# Side-chain swaps in an antibody Fv against a putative Se/S carrier protein-like domain

The target was a putative Se/S carrier protein-like domain-containing protein from Eubacteriales.

Target sequence: MVYLLTAFRSRAHTLRFYDLLRSYKVNCRVVNTPKEAKVGCGISVKCGPEASGYVNLSLLKTGFPTFIGVFKVTEEGGKKNFLKIF

Starting Fv, numbered sequentially along each chain: VH: QVQLVQSGAEVRKPGASVTVSCKTSGYTFTDSAIVWVRQAPGQGLEWMGVIDPYDGRSYFAQKFKGRVTLTRDTSTSTVFMELSSLRSDDTAIYYCARENSDDSDDNYYDALDFWGQGTLVTVSS VL: DIVMTQSPLSLPVTPGEAASISCRSSQSLLTSRGNIYVDWYLQKPGQSPQLLIYLVSNRYTGVPHRFSGSGSGTEFTLKISRVEAEDVGVYYCMQDLDLRTFGQGTKVEIK

Predicted structure:
Amino acid sequence: MVYLLTAFRSRAHTLRFYDLLRSYKVNCRVVNTPKEAKVGCGISVKCGPEASGYVNLSLLKTGFPTFIGVFKVTEEGGKKNFLKIF
Amino acid sequence: QVQLVQSGAEVRKPGASVTVSCKTSGYTFTDSAIVWVRQAPGQGLEWMGVIDPYDGRSYFAQKFKGRVTLTRDTSTSTVFMELSSLRSDDTAIYYCARENSDDSDDNYYDALDFWGQGTLVTVSS
Amino acid sequence: DIVMTQSPLSLPVTPGEAASISCRSSQSLLTSRGNIYVDWYLQKPGQSPQLLIYLVSNRYTGVPHRFSGSGSGTEFTLKISRVEAEDVGVYYCMQDLDLRTFGQGTKVEIK
Repeated sequence: MVYLLTAFRSRAHTLRFYDLLRSYKVNCRVVNTPKEAKVGCGISVKCGPEASGYVNLSLLKTGFPTFIGVFKVTEEGGKKNFLKIF
Repeated sequence: QVQLVQSGAEVRKPGASVTVSCKTSGYTFTDSAIVWVRQAPGQGLEWMGVIDPYDGRSYFAQKFKGRVTLTRDTSTSTVFMELSSLRSDDTAIYYCARENSDDSDDNYYDALDFWGQGTLVTVSS
Repeated sequence: DIVMTQSPLSLPVTPGEAASISCRSSQSLLTSRGNIYVDWYLQKPGQSPQLLIYLVSNRYTGVPHRFSGSGSGTEFTLKISRVEAEDVGVYYCMQDLDLRTFGQGTKVEIK
């Protein structure tokens, strides 16, 4: 299972980023940040890997000052691997 | 209490650079982004850019990319805005302002809750 | 870029009367969660701007209840139910869903 996780240090920025992506009709949701990730403010934006272009465009265009990174999450047998891709 | 105190007025010739400082107090410096906004004489407010004092990451309005640099000094809780290649239409009052970042009571917004007093920069030959 | 257009640009008022300021965005600011990123600021004569309203309708701490905000989509309104002399100044709307852009301002003054 593969998905993208976008993390910020600010809940306000996390929620605004989610709202921006949804305005582009990107299929995404706000989730509790997985404990294993050890980043952010406790919530993150989760989307499928197909959204990477819109995620990158939104981050470049708008700018979110508390941005931490975009992580590709791979799940195998209940174990999660986090790779920062931005 | 929360306070943003800016450096004094500046006069420059076209082609020069200027640096305006914004010293913060009354909160944890690295918890809130600092936004820069300017106001030309008799005109409205114009967003310039934002710095995250935690790591210095900055973002700018397209109009100012390549001419504005934002830096910070965490030891003095101070943000600096440098505007280069000054033109006469850069004459303005420059404001720093703090984004709200209080997450403690589920009040999630990033409006500009505290502002510096403004710094007049005059560009004339 | 999202353009915010205010009307009127000048608003002379008599103290005790109501005032209404409009702000129109060049594209919809509606979000799927219902939060709408429109804030209102007041700049009193000779002062820095101060936050009045965030997320369309929420009064910032200490802002009198005579100030209220409303709107959705492309149309947003700031109302002052009974204008007082201390309310004079220039009122700005701002959106920050996509970048940050201010309206051009509405100057409220006593006639």

All structures and effects described here were predicted by modelling, and none was tested experimentally.

## CDR-L1 and CDR-H2

When isoleucine was introduced in place of light-chain Thr31, the predicted complex was far weaker. Threonine had rested against target Asp19, and the mutant could not be reliably positioned on the target. A larger, wholly nonpolar group may suit that carboxylate poorly.

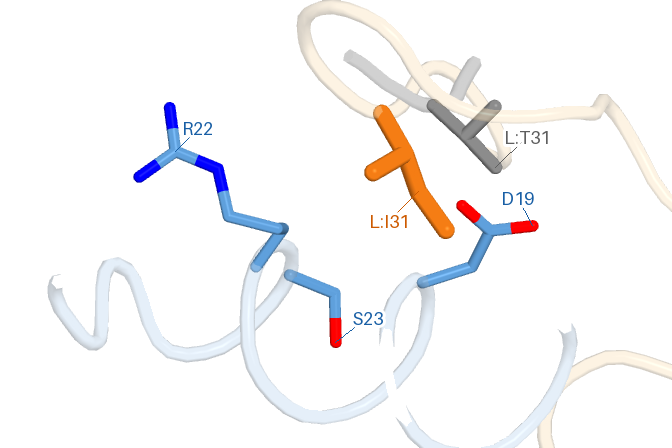
Isoleucine in place of light-chain Thr31 near target Asp19, Arg22 and Ser23, with the old side chain gray, the new one orange and target residues blue. Dashes in these pictures mark polar contacts in a single prediction; some don't hold up in repeat predictions, and the text doesn't count them.

With isoleucine in place of heavy-chain Tyr59, the modelled interaction was severely undermined. The ring had lain against target Gly63, Phe64 and Pro65, and no dependable binding arrangement emerged without it. A flat ring probably covers this loop better than a branched chain.

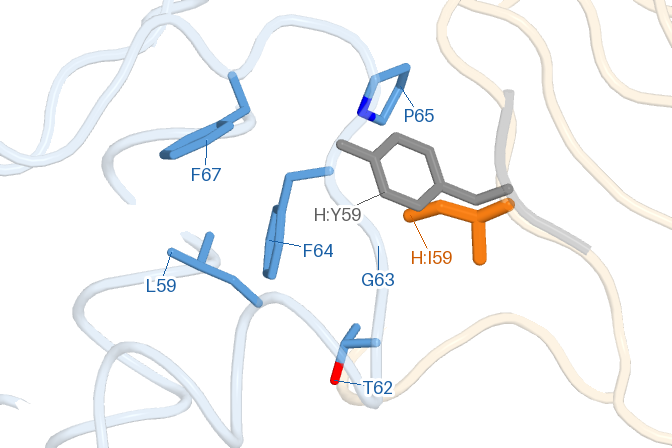
Isoleucine in place of heavy-chain Tyr59, overlaid on the earlier pose beside target Gly63, Phe64 and Pro65.

The predicted effect of isoleucine in place of heavy-chain Arg57 was negative. Arginine had grazed target Phe67, whereas isoleucine grazed target Lys84. The binder shifted, and heavy-chain Asp110 lost its hydrogen bond to target His13, suggesting that this peripheral position influenced how the whole Fv sat.

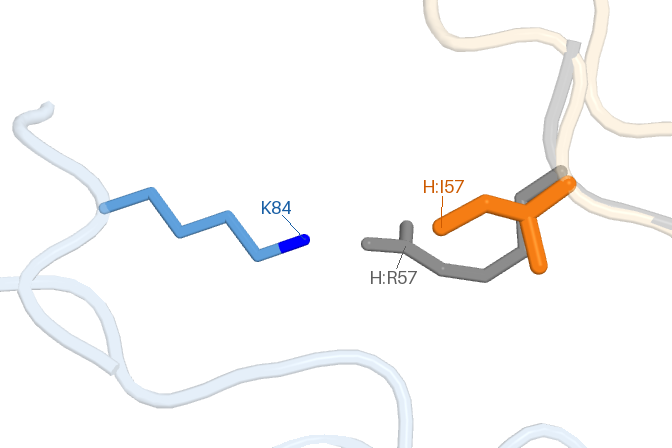
Isoleucine in place of heavy-chain Arg57 near target Lys84, with the old binder overlaid on the new pose.

## The target's Arg11 helix and its surroundings

The next mutant combined phenylalanine in place of heavy-chain Tyr54, valine in place of heavy-chain Tyr108, glutamate in place of light-chain Tyr37 and phenylalanine in place of light-chain Leu97. This was a major setback for predicted binding, leaving no credible complex. The original residues had touched target Arg9, Arg11, Leu15, Arg16, Asp19 and Leu20. Glutamate may have been repelled by Asp19, to which Tyr37 had hydrogen-bonded, but no swap could be blamed individually.

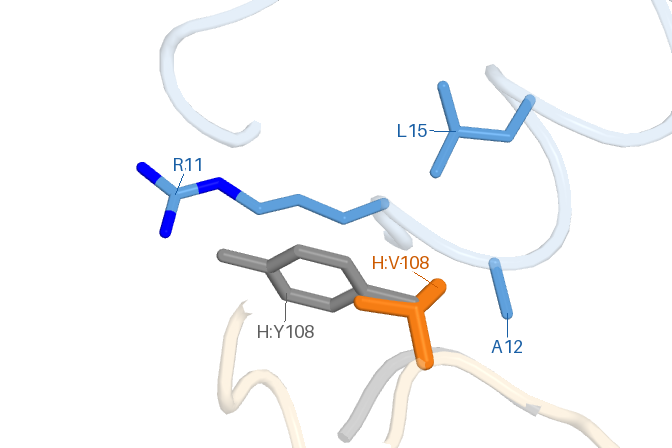
Valine in place of heavy-chain Tyr108, overlaid on the earlier pose beside target Arg11, Ala12 and Leu15.

Given proline in place of heavy-chain Tyr108, the Fv was expected to bind more strongly. Proline gave up tyrosine's hydrogen bond to target Arg11 but kept the packing against Arg11 and Leu15 and added Ala12. The backbones of heavy-chain Asp103 and Asp105 now bonded to Arg11, and heavy-chain Asp52 to the backbone of target Thr66. The rigid ring may have shaped CDR-H3 to fit the helix. This mutant became the current lead.

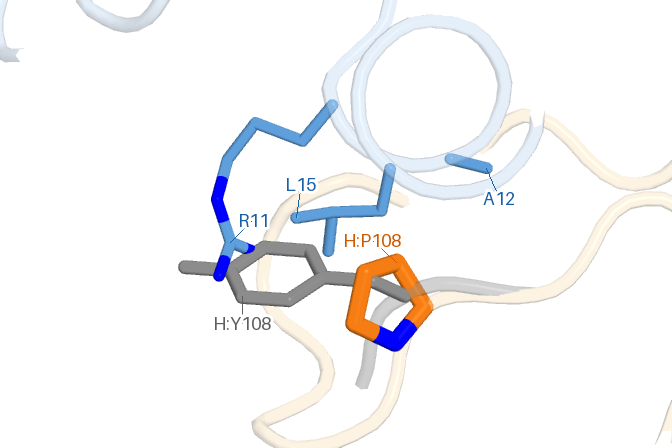
Proline in place of heavy-chain Tyr108 beside target Arg11, Ala12 and Leu15.

When asparagine in place of heavy-chain Pro108, aspartate in place of heavy-chain Ala111, glutamine in place of light-chain Arg33 and glycine in place of light-chain Leu99 were introduced together, the predicted complex was much weaker. No trustworthy structure resulted. Ala111 had made no lasting contact, but the swaps removed the proline, Arg33's salt bridge to target Asp19 and the leucine that packed against target Thr62. Any of these could have mattered.

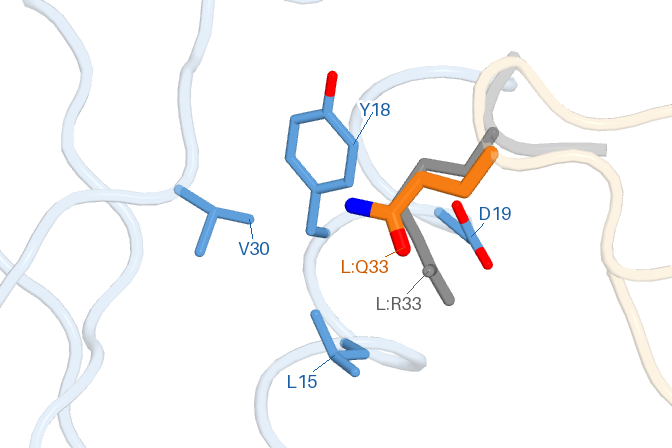
Glutamine in place of light-chain Arg33 near target Leu15, Tyr18 and Asp19.

Histidine in place of light-chain Tyr37 undermined the computed interaction. Like tyrosine, it packed against target Arg16 and Asp19 and hydrogen-bonded to Asp19, so local contacts did not explain the result. Farther away, heavy-chain Asp52 and light-chain Asp98 lost their bonds to target Thr66 and Thr62, respectively.

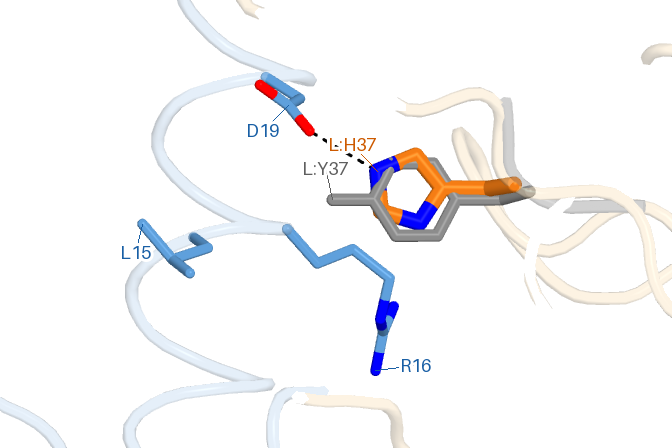
Histidine in place of light-chain Tyr37 beside target Leu15, Arg16 and Asp19.

The effect of aspartate in place of light-chain Leu97 on predicted binding was strongly negative. Leucine had covered target Asp19 and Leu20, and the mutant found no convincing placement. A carboxylate here would plausibly repel the former and pack poorly against the latter.

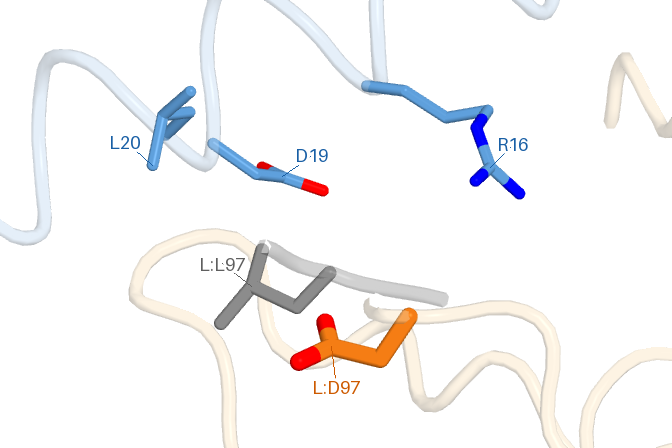
Aspartate in place of light-chain Leu97 near target Arg16, Asp19 and Leu20.

Leucine in place of heavy-chain Arg57 was a large setback for modelled binding. In the current lead, arginine packed against target Phe67, whereas leucine met target Ile68. The bonds to target Thr66 and Thr62 disappeared, as did the contact between heavy-chain Pro108 and target Leu15. As with isoleucine, a shorter nonpolar chain seemed unable to hold the Fv in position.

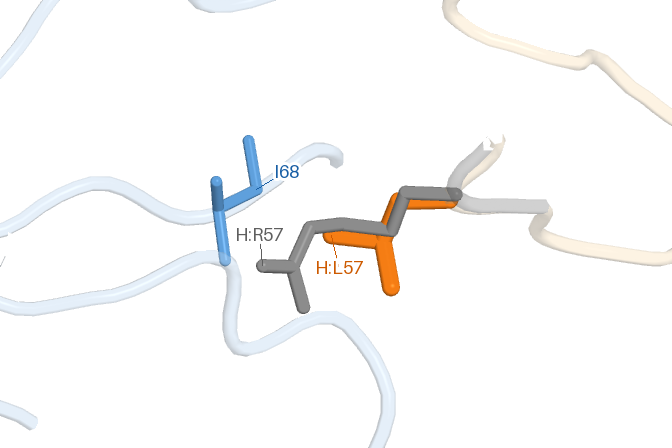
Leucine in place of heavy-chain Arg57 near target Ile68, with the old binder overlaid on the new pose.

## The margins of the interface

With leucine in place of heavy-chain Ser101, the Fv was predicted to bind more strongly. Serine had no persistent partner, while leucine reached target Ser10 and His13, probably filling unused space. Heavy-chain Asp103 gained hydrogen bonds to target Ser10 and the Ala12 backbone, and heavy-chain Tyr59 to the target Phe64 backbone. Although light-chain contacts with target Thr62 and some packing against His13 were lost, this mutant became the current lead.

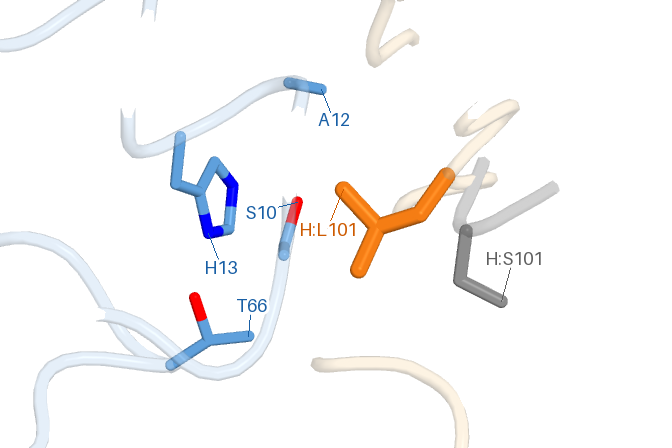
Leucine in place of heavy-chain Ser101 beside target Ser10, Ala12 and His13.

When isoleucine was introduced in place of light-chain Ser32, the modelled complex was weaker. Serine had only brushed target Tyr18 and Arg22, and isoleucine packed against Arg22. However, heavy-chain Tyr59 lost its hold on target Phe64, and heavy-chain Asp103 its backbone bond to target Arg11. These losses apparently outweighed the local gain.

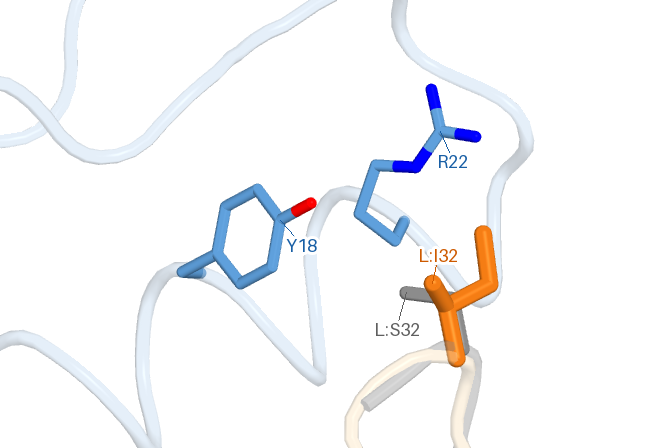
Isoleucine in place of light-chain Ser32 beside target Tyr18 and Arg22.

Glutamate in place of heavy-chain Asp105, combined with light-chain isoleucine in place of Ser32, leucine in place of Asp96 and glutamine in place of Leu99, reinforced the predicted interaction. Glu105 kept the backbone bond to target Arg11, and Ile32 now packed against both target Tyr18 and Arg22. Leu96 retained the backbone bond to target Arg16 and added packing against it. Gln99 still touched target Lys61, and its backbone bonded to target Thr62. Heavy-chain Arg57 also gained a bond to the target Phe67 backbone. Ile32 had been unfavorable alone, so the benefit could be assigned only to the set, which was carried into the current lead.

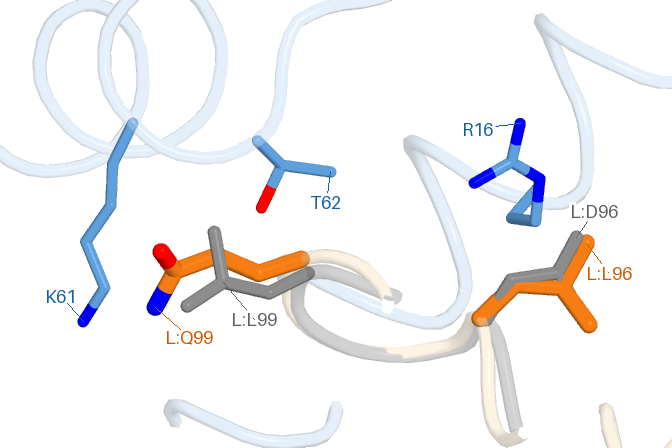
Glutamine in place of light-chain Leu99 and leucine in place of light-chain Asp96, with target Arg16, Lys61 and Thr62.

## The target's loops and their neighbors

In this new background, the predicted effect of isoleucine in place of heavy-chain Tyr59 was strongly negative. Tyrosine had covered target Gly63 and Phe64, whereas isoleucine touched Leu60 through Gly63. Light-chain Asp98 gained a salt bridge to target Lys61, but hydrogen bonds to target His13, Thr62 and Phe67 broke. The ring probably kept the loop aligned with the Fv.

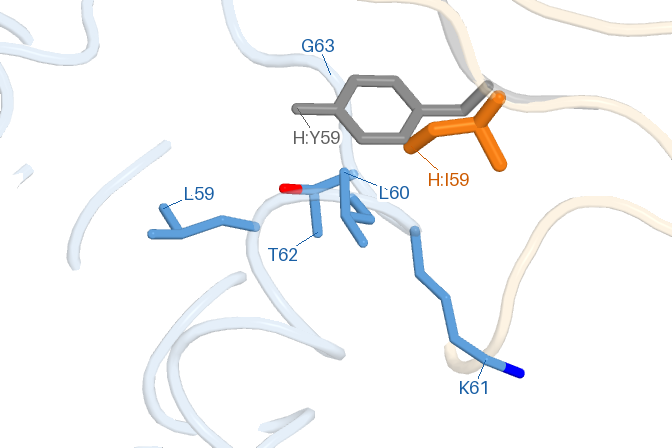
Isoleucine in place of heavy-chain Tyr59 near target Leu59 through Gly63, with the old binder overlaid on the new pose.

Heavy-chain serine in place of Asp55, threonine in place of Ser58 and tyrosine in place of Asp102, together with leucine in place of light-chain Val38, were a setback for computed binding. Position 55 traded a glancing contact with target Phe67 for one with Pro65, while positions 58 and 38 still lacked stable contacts. Asp102 had skimmed target Ala12, and Tyr102 instead hydrogen-bonded to target Arg9. Neighboring Asp103 lost bonds to target Ser10 and the Arg11 backbone, perhaps the greater cost, though the responsible swap was not isolated.

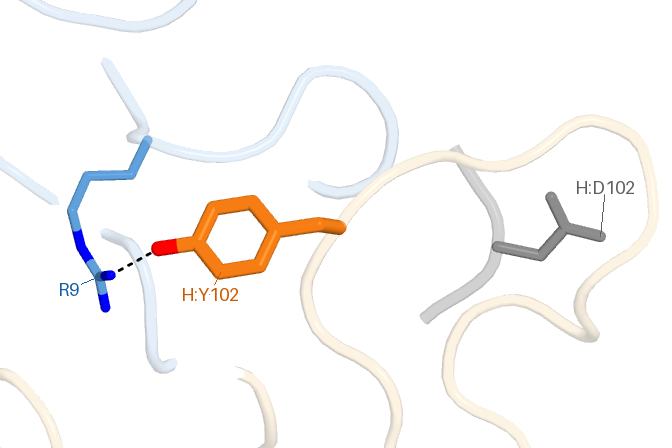
Tyrosine in place of heavy-chain Asp102 near target Arg9, with the old binder overlaid on the new pose.

With heavy-chain glutamate in place of Asp52, glycine in place of Arg57 and glutamate in place of Pro108, plus tyrosine in place of light-chain Arg100, the Fv was expected to bind far less strongly. Its placement became uncertain. Asp52 had formed a salt bridge with target Arg9, Pro108 had packed against the helix, and the arginines had bonded to the target backbone at Phe67, Thr62 and Gly63. Both arginines lay near positive target residues, but any relief of repulsion did not rescue the combination.

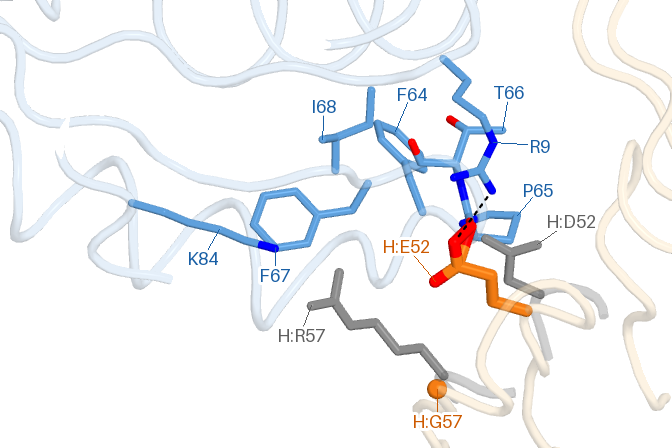
Glutamate in place of heavy-chain Asp52 and glycine in place of heavy-chain Arg57, near target Arg9, Phe64 through Ile68 and Lys84.

When glutamine was introduced in place of light-chain Asp98, the predicted complex was far weaker. Aspartate had packed against target Leu20 and hydrogen-bonded to target Tyr24 and Thr62, all of which glutamine merely grazed. Light-chain Gln99 and Arg100 also lost bonds to Thr62. A short, charged acceptor seemed to organize this corner.

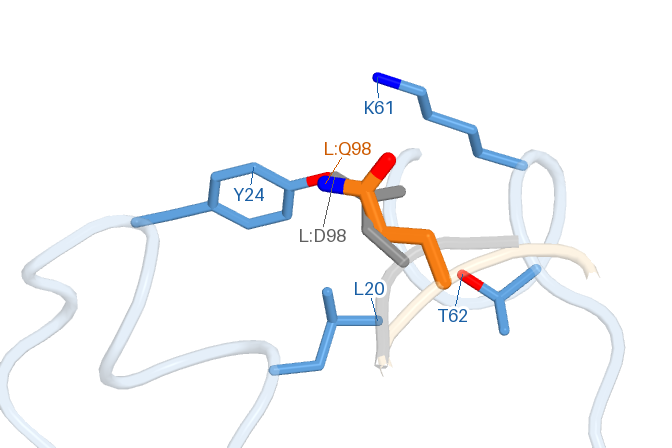
Glutamine in place of light-chain Asp98 near target Leu20, Tyr24, Lys61 and Thr62.

## What the target asks of a binder

The best design carried heavy-chain Leu101, Glu105 and Pro108 with light-chain Ile32, Leu96 and Gln99. It was predicted to bind far better than the starting Fv, through a confidently modelled interface.

Final sequence: VH: QVQLVQSGAEVRKPGASVTVSCKTSGYTFTDSAIVWVRQAPGQGLEWMGVIDPYDGRSYFAQKFKGRVTLTRDTSTSTVFMELSSLRSDDTAIYYCARENLDDSEDNPYDALDFWGQGTLVTVSS VL: DIVMTQSPLSLPVTPGEAASISCRSSQSLLTIRGNIYVDWYLQKPGQSPQLLIYLVSNRYTGVPHRFSGSGSGTEFTLKISRVEAEDVGVYYCMQLLDQRTFGQGTKVEIK

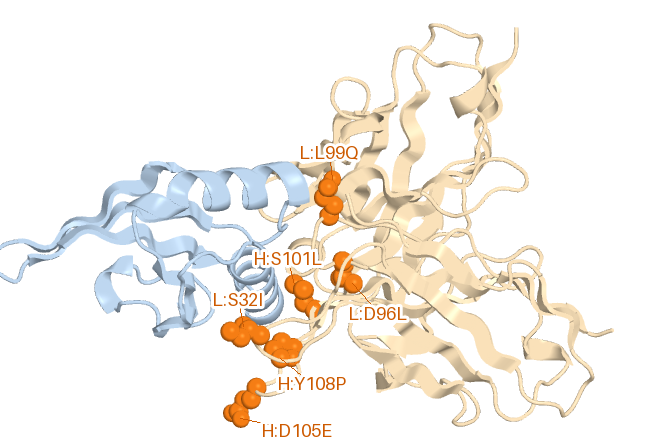
The final complex, with the target pale blue, the binder pale orange and side chains differing from the start as orange spheres.

At the start of the target's Arg11 helix, the predictions favored proline at heavy-chain 108 and leucine at heavy-chain 101. Around them, heavy-chain Asp52, Glu99, Asp103 and Asp110 supplied acidic partners for target Arg9, Ser10, His13 and Arg16, although none was varied alone. Near target Asp19 and Leu20, the preferred light-chain residues were small, polar Thr31, aromatic Tyr37 and nonpolar Leu97, with Arg33 providing a salt bridge. The target's Thr62 to Phe67 stretch was best served by heavy-chain Tyr59 and Arg57 and the short carboxylate of light-chain Asp98.

The predictions argued against branched aliphatic residues at heavy-chain 57 and 59 or light-chain 31, negative charge at light-chain 97, and glutamine at light-chain 98. Added packing at the margin, as with light-chain Ile32, was favored only when the hydrogen bonds elsewhere survived.